Designing a minibinder against Hoeflea CheW

The binder covers a surface made mostly of beta strands, edged by a short helix and loops, where hydrophobic side chains lie among acidic and polar ones. This surface belongs to the target, a putative chemotaxis protein CheW from Hoeflea (possibly just one domain of it).

Target sequence: MRISDNDMLELIAFTLGDQEFCVEVISVREIRSWTPATILPHSPDHVRGVINLRGVVMPIMDLSLRLGMAASEPTQEHVIIVTRIGEQTIGLLVDSVSDIFTVATASIQPAPDVSRSVDRELIRGMIPMDDRMICFVELHALFETLESEAA

Starting binder, a helical protein of 92 residues: MSKLKKKLEKIEEELEEIVEELAKSNDPEDVYMTKHLYVILANFRRYRFTGNAEILIRLGRAALRLIERFKLSPELAELMEEVIDELEEENQ

Predicted structure:
Amino acid sequence: MRISDNDMLELIAFTLGDQEFCVEVISVREIRSWTPATILPHSPDHVRGVINLRGVVMPIMDLSLRLGMAASEPTQEHVIIVTRIGEQTIGLLVDSVSDIFTVATASIQPAPDVSRSVDRELIRGMIPMDDRMICFVELHALFETLESEAA
Amino acid sequence: MSKLKKKLEKIEEELEEIVEELAKSNDPEDVYMTKHLYVILANFRRYRFTGNAEILIRLGRAALRLIERFKLSPELAELMEEVIDELEEENQ
């Protein structure tokens, strides 16, 4: 199904600290509880390691740290959102999952340029809703930057 | 409360089994259901330990709608209804 400016997007909301974020549901393969990761030598700081997902080795990204926030202190209440872009799979460590919601693509607004520590390509936009302000994360950029950092 | 916690554990276990089987399917209805069940399951895991009745009631009703719409398990629907009733009594 193609998505255009007039189309609706289905998004999954999650939290990092007191802030709310989202990604496209179509890219989410599964959601599971935090599992301690096996550390990989010489990996980026925001890569906590890898886990065995039904025989497949998957890197786990500390999304809070990747976005310039405090490093996570995960517990069994924390969540791994398994995302897939093309043939690549990355587990995103987040604090909790909120809900799935739908927005019009046209309602997504540019992020304010108020933070110097966050790579702006990682943020697709902001979504204001009633009493929520949700930051839309650009998964493609996360996958691309992870590959270039590994080089 | 111990009895309620055991019911919540059973619900979680049965939802995990259902999701595991549904995740193998590419049927659009199964894909839709799986994504919503993942969210519900993640929140059951989170709030089962804290005992937040209001949130658990909301999650239970969302799960029950999916279970009934797709006729997933009459036993799970009945258990879910029992848990919702018990949580509503405590939340008063």

All structures and outcomes here are model predictions, and experiments might show different effects on binding.

The binder initially docks through its second helix. Lys35 meets the target's Val25, while His36, Tyr38 and Val39 rest against a patch formed by the target's Ile12, Glu30, Ile31, Val97 and Ile100. The binder's Asn43 and Arg46 hydrogen-bond to the target backbone. Every mutation is in the binder, and each variant is built on and compared with the template, meaning the best design so far.

1. What happens when His36Phe and Asn43Trp place large hydrophobic rings on helix 2? The pair is predicted to be strongly deleterious, and the starting design remains the template. His36 lies against the target's Ile100 and Asn43 hydrogen-bonds to the backbone of its Val97, whereas the variant has no reliable docking position. Lost polar bonding or crowding could be responsible, but neither mutation is tested alone.

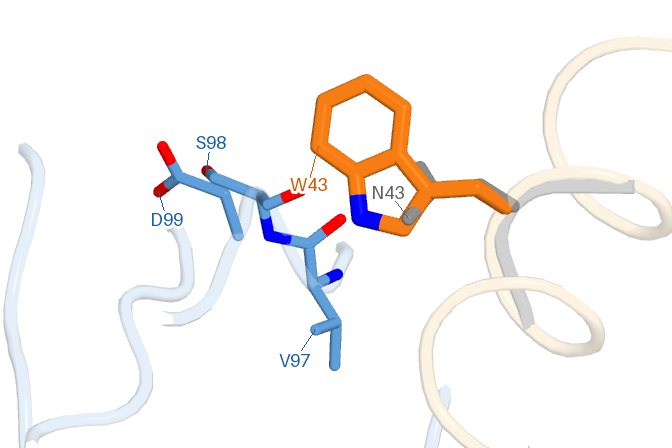
Asn43Trp laid onto the template's pose near target Val97, Ser98 and Asp99, with the old side chain gray, the new one orange and target residues blue. These views use one predicted model apiece and draw its polar contacts as dashes; the discussion ignores those that don't recur across predictions.

2. How does shortening a helix 2 side chain with Lys35Ala affect the design? It is predicted to be deleterious and is dropped. Lys35 rests on the target's Val25 and donates a hydrogen bond to its backbone. Alanine has neither the reach nor the amino group, and the binder's placement becomes uncertain, suggesting that the lysine helps anchor it.

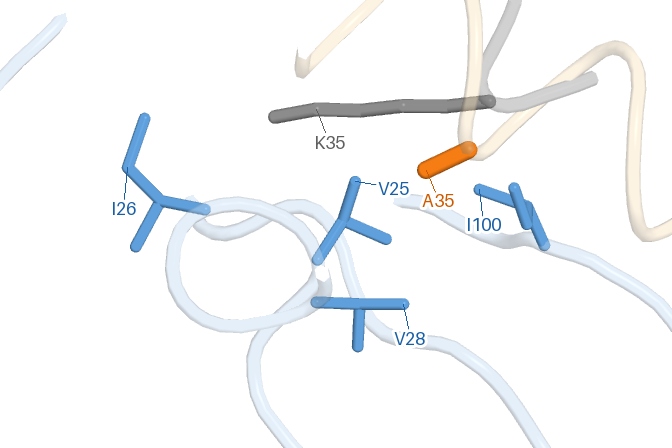
Lys35Ala beside target Val25, Ile26, Val28 and Ile100.

3. What do Arg45Gln and Phe49Met do further along helix 2? Together they are predicted to be deleterious, so the template stays. Arg45 only grazes the target's Ile31, Arg32 and Ser33, and Phe49 has no consistent partner, yet the variant cannot be docked with confidence. Such sparse contacts do not explain the result.

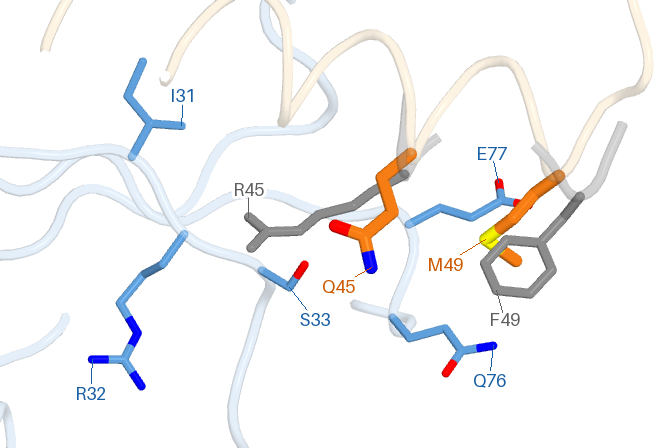
Arg45Gln and Phe49Met laid onto the template's pose near target Ile31, Arg32, Ser33, Gln76 and Glu77.

4. What follows from adding positive charge with His36Arg and Ile55Lys? The prediction is beneficial, and this variant becomes the template. Arg36 keeps the histidine's contact with the target's Ile100 and adds a salt bridge to its Glu10. Position 55, on helix 3, makes no lasting contact before or after. Arginine's long chain and charged tip plausibly suit this meeting of hydrophobic and acidic surface, though the pairing leaves the credit uncertain.

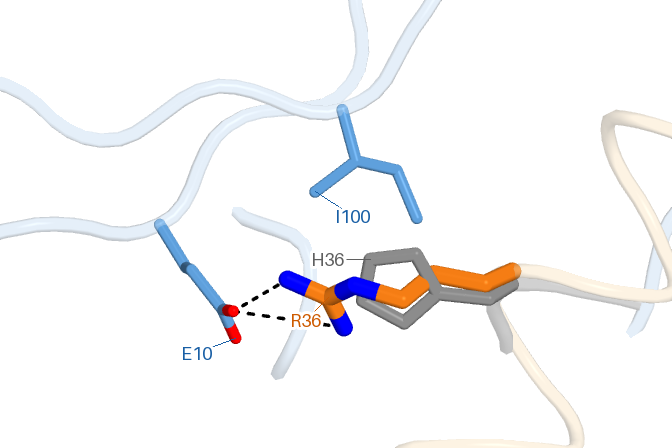
His36Arg beside target Glu10 and Ile100.

5. How does the binder respond to two new acids, Lys35Glu and Thr50Glu? A strongly deleterious effect is predicted, and both are discarded. In the template, Lys35 hydrogen-bonds to the backbone of the target's Val25 and Val28, and Thr50 brushes its Glu77. The variant has no dependable pose. Glutamate cannot donate the lysine's bonds, and Glu50 may repel the target's Glu77, so either could contribute.

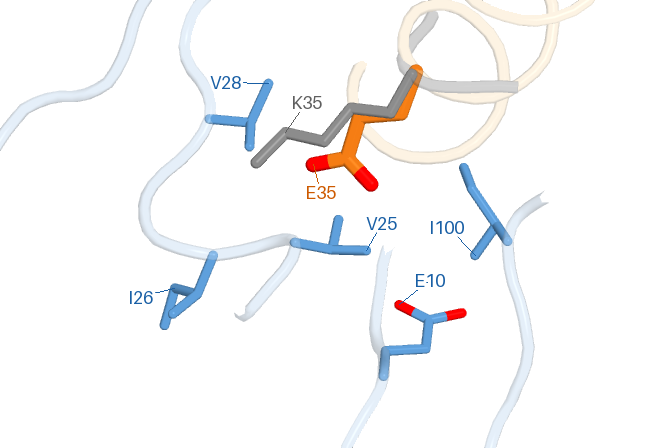
Lys35Glu laid onto the template's pose near target Val25, Ile26 and Val28.

6. What comes of Asp27Ser, in a loop, with Leu59Ser, on helix 3? These are predicted to be beneficial, and both enter the template. Neither position touches the target consistently, before or after. Elsewhere, the binder's Lys55 takes over from Asn43 in hydrogen-bonding to the backbone of the target's Val97. The effect may be indirect, since the contacts offer no clear reason for it.

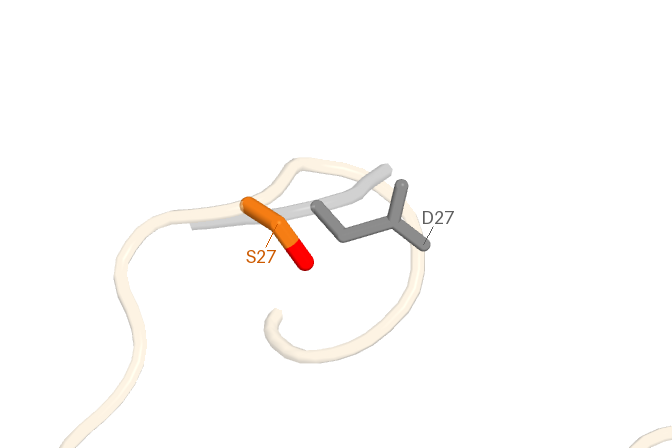
Asp27Ser, with no target residue close enough to be drawn.

7. What does a hydroxyl added by Phe49Tyr do? The mutation is predicted to be neutral, and the template keeps phenylalanine. By now Phe49 lies against the target's Gln76 and Glu77 loop residues. Tyrosine preserves that packing and adds a hydrogen bond to Gln76, which may gain little because it replaces bonds to water.

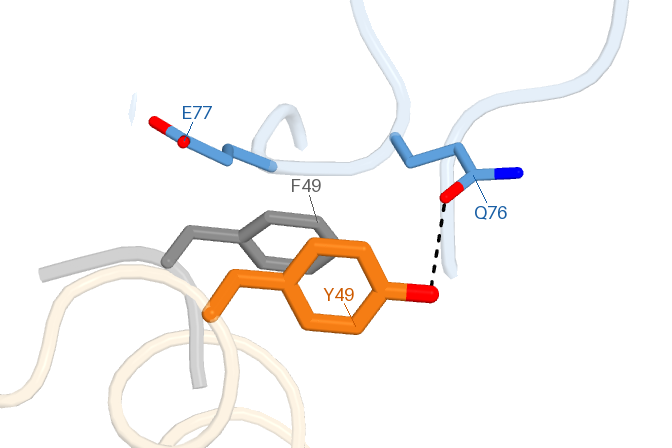
Phe49Tyr beside target Gln76 and Glu77.

8. How do Val39Thr and Arg45Phe fare on helix 2? This combination is predicted to be highly deleterious and is not kept. Val39 nestles against the target's Ile12 and Ile100, while Arg45 just reaches its Ser33. No convincing pose emerges for the variant. Threonine resembles valine in shape but brings a hydroxyl into a hydrophobic site, a likely cost that cannot be separated from the change at 45.

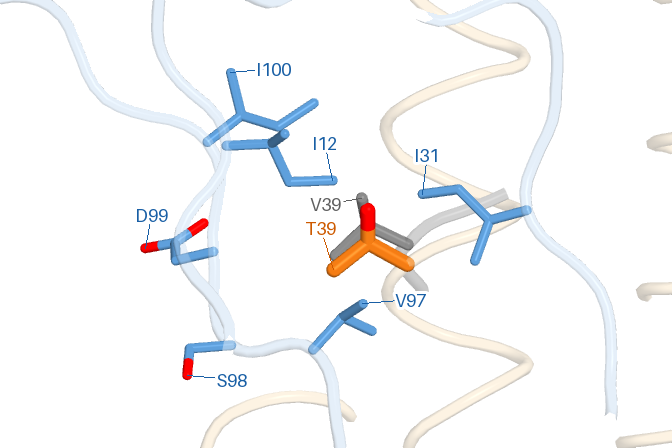
Val39Thr among target Ile12, Ile31, Val97 and Ile100.

9. What is the effect of exchanging two arginines through Arg36Asp and Arg46Gln? It is predicted to be deleterious, leaving the template as it is. Asp36 loses the salt bridge to the target's Glu10 and scarcely reaches Ile100. Gln46 stays against the target's Ser96 but trades a salt bridge with Glu77 for backbone hydrogen bonds to Glu77 and Asp95. The binder's Tyr32 gains a hydrogen bond to Glu10, yet the new contacts apparently cannot offset the lost charge pairing.

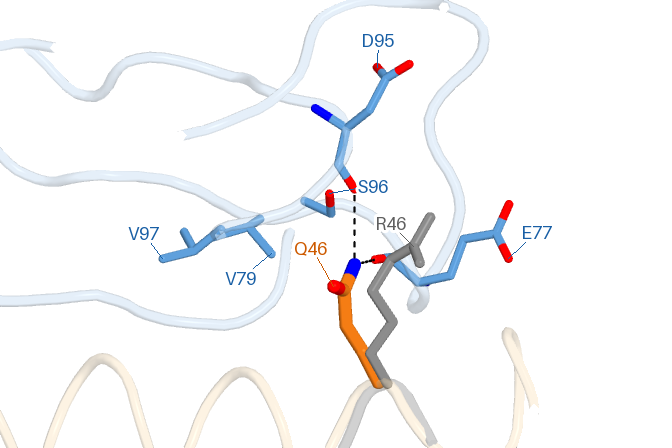
Arg46Gln beside target Glu77, Asp95 and Ser96.

10. What about Arg36Glu together with Lys55Arg? The variant is predicted to be strongly deleterious and is set aside. Glu36 still touches the target's Ile100, but the salt bridge to Glu10 is gone. Arg55 retains the lysine's bond to the target's Val97 backbone and adds one to Ser96. Placing an acid near the target's acidic Glu10 seems the likelier problem, although Arg55 may share the blame.

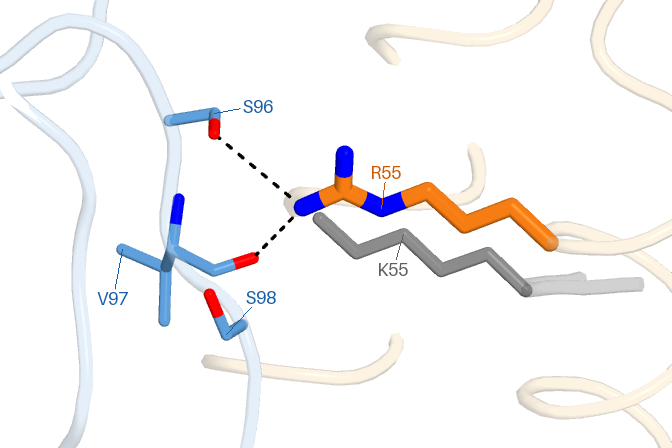
Lys55Arg beside target Ser96, Val97 and Ser98.

11. How do the chemically similar replacements Tyr38Trp and Arg46Lys behave? Their predicted effect is strongly deleterious, and neither is retained. Trp38 extends the tyrosine's packing on the target's Glu30 and Ile31 to Arg29. Lys46 remains on the target's Ser96 but loses the Glu77 salt bridge, and the binder's Lys55 releases the Val97 backbone. The larger ring may shift the binder, or the shorter lysine may fail to reach its partner.

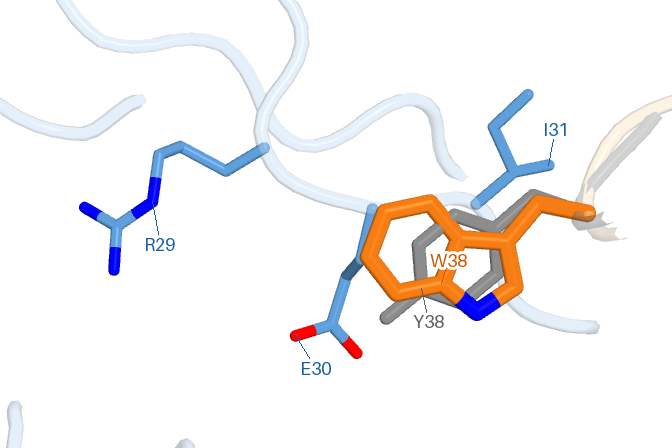
Tyr38Trp beside target Arg29, Glu30 and Ile31.

12. What happens when Val39Met and Ala42Ile enlarge two hydrophobic side chains on helix 2? They are predicted to be severely deleterious, so the template stands. Val39 already fits against the target's Ile12 and Ile100, and Ala42 lightly touches its Ile31 and Val97. With both enlarged, the binding position is unresolved, perhaps because the added bulk holds the helix off the surface.

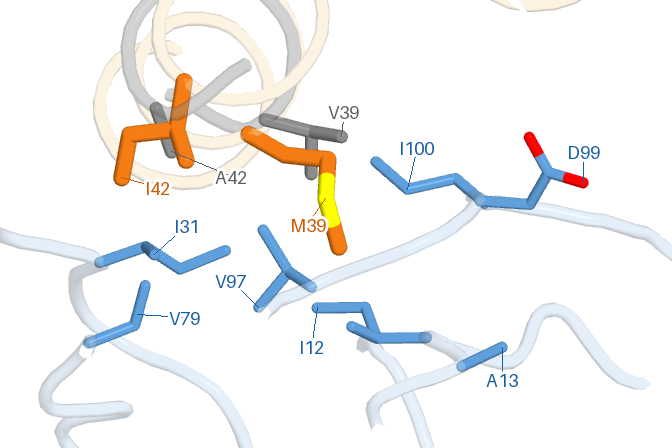
Val39Met and Ala42Ile among target Ile12, Ile31, Val97 and Ile100.

13. Where do Lys35Arg and Tyr38Ile lead? The outcome is predicted to be strongly deleterious, and the variant is rejected. Without a credible pose, neither Lys35's bonds to the target's Val25 and Val28 nor Tyr38's packing on its Glu30 and Ile31 has a dependable counterpart. Arginine keeps the charge but has a broader tip, and isoleucine lacks the flat ring, so either shape may fit poorly.

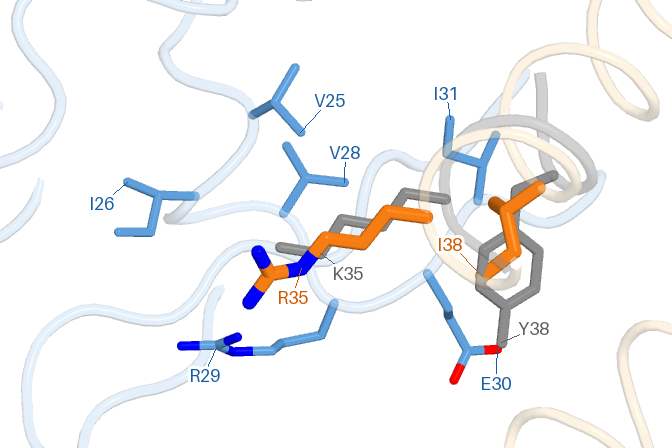
Lys35Arg and Tyr38Ile laid onto the template's pose near target Val25, Val28, Glu30 and Ile31.

14. What does Tyr32Arg do near the target's Glu10? This helix 2 mutation is predicted to be deleterious and is not adopted. Tyrosine only skims Glu10, whereas arginine forms a salt bridge with it. Meanwhile, the binder's Thr50 gains contact with the target's Glu77, and Lys55 loses its bond to Val97. Since the binder's Arg36 already pairs with Glu10, another arginine may add little while unsettling the pose.

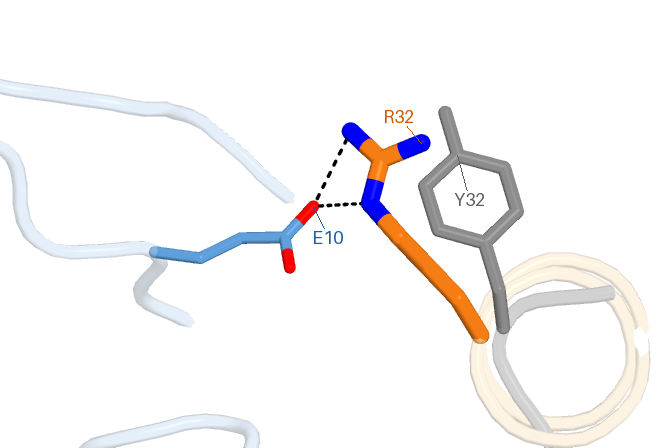
Tyr32Arg beside target Glu10.

15. How does Tyr38Asn fare alongside Lys55Arg? The two are predicted to be strongly deleterious, and the template is unchanged. Asn38 touches the target's Ile31 but no longer covers Glu30. Arg55 hydrogen-bonds to the target's Ser96 in place of the Val97 backbone. Losing the ring's broad surface is a plausible cause, but Lys55Arg appears in both this variant and variant 10, and is never tested alone.

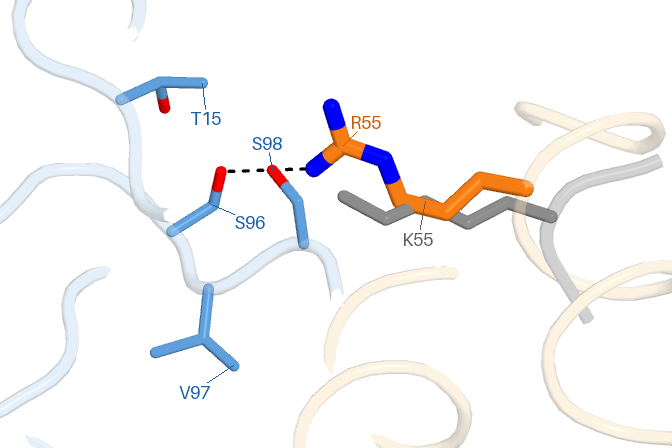
Lys55Arg beside target Thr15, Ser96, Val97 and Ser98.

16. What results from putting an aromatic ring on helix 3 with Lys55Trp? It is predicted to be strongly beneficial, giving a new template. Tryptophan gives up the bond to the target's Val97 backbone and spreads over Ser98, Asp99 and Arg132. The binder's Val39 also gains contact with Val97, Thr50 meets Glu77, and Arg58 forms a salt bridge with the target's Asp131. The broad ring appears to seat helix 3 on the target, widening the interface.

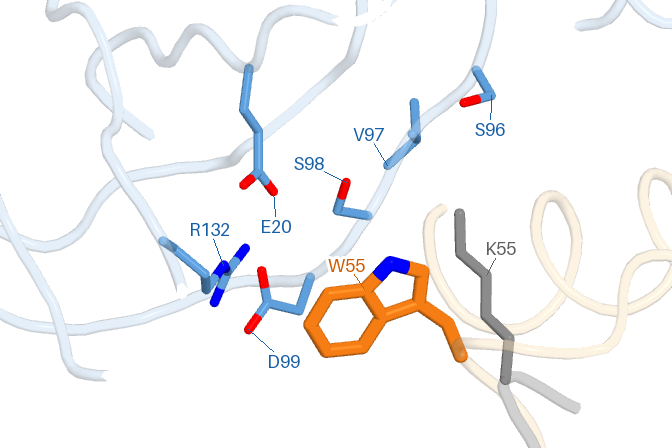
Lys55Trp beside target Val97, Ser98, Asp99 and Arg132.

17. What does the smaller, polar side chain of Trp55Gln do there? The change is predicted to be deleterious, so tryptophan stays. Gln55 loses the packing on the target's Ser98, Asp99 and Arg132 and only grazes Val97. The binder's Val39 loses Val97 and Arg58 loses Asp131, although Arg46 regains its salt bridge to the target's Glu77. This supports the inference that the ring holds the surrounding contacts in place.

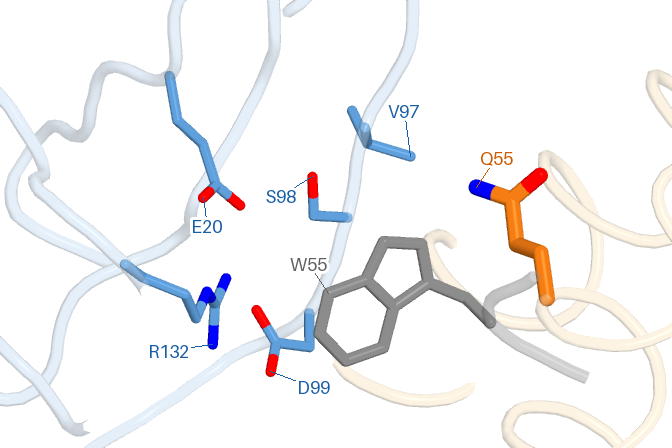
Trp55Gln beside target Val97, Ser98, Asp99 and Arg132.

The best design overall is variant 16, which carries Asp27Ser, His36Arg, Ile55Trp and Leu59Ser relative to the start. It is predicted to be far better than the starting binder, with a confidently modelled interface.

Final binder: MSKLKKKLEKIEEELEEIVEELAKSNSPEDVYMTKRLYVILANFRRYRFTGNAEWLIRSGRAALRLIERFKLSPELAELMEEVIDELEEENQ

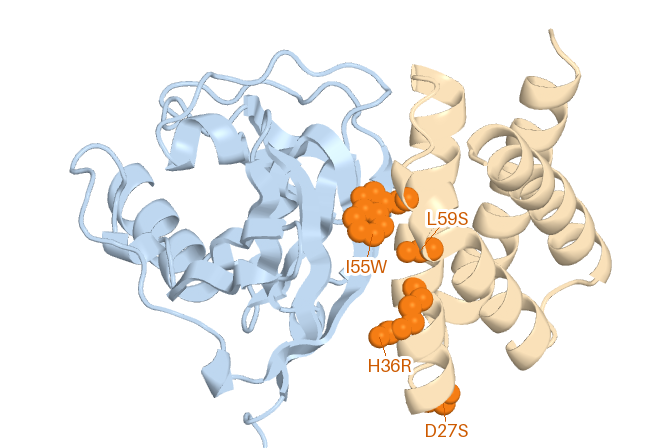
The whole final complex, with the target pale blue, the binder pale orange and side chains that differ from the start as orange spheres.

On helix 2 of the binder, the predictions favor lysine at 35 to bond with the backbone of the target's Val25 and Val28, and arginine at 36 to span Ile100 and Glu10. They also favor tyrosine at 38 over the target's Glu30 and Ile31, and a compact valine at 39 against Ile12, Val97 and Ile100. Further along, the binder's Asn43 bonds to the target's Ser98 backbone, Arg46 rests on Ser96, and Thr50 and an aromatic ring at 49 cover the loop around Glu77. On helix 3, the clearest predicted gain is tryptophan at 55, lying across the target's Ser98, Asp99 and Arg132. Nearby, the binder's Arg58 pairs with Asp131 despite the like charge of the target's Arg132.

The predictions disfavor shortening Lys35, replacing Trp55 with a polar side chain and adding an arginine at 32. With less certainty, because the mutations come in pairs, they argue against acids at 35 or 36, replacing Tyr38, polarity at 39 and extra bulk at 39, 42 or 43. An added hydrogen bond or salt bridge is not enough on its own, and the predictions favor side chains that extend the packing while keeping the helix 2 anchors in place.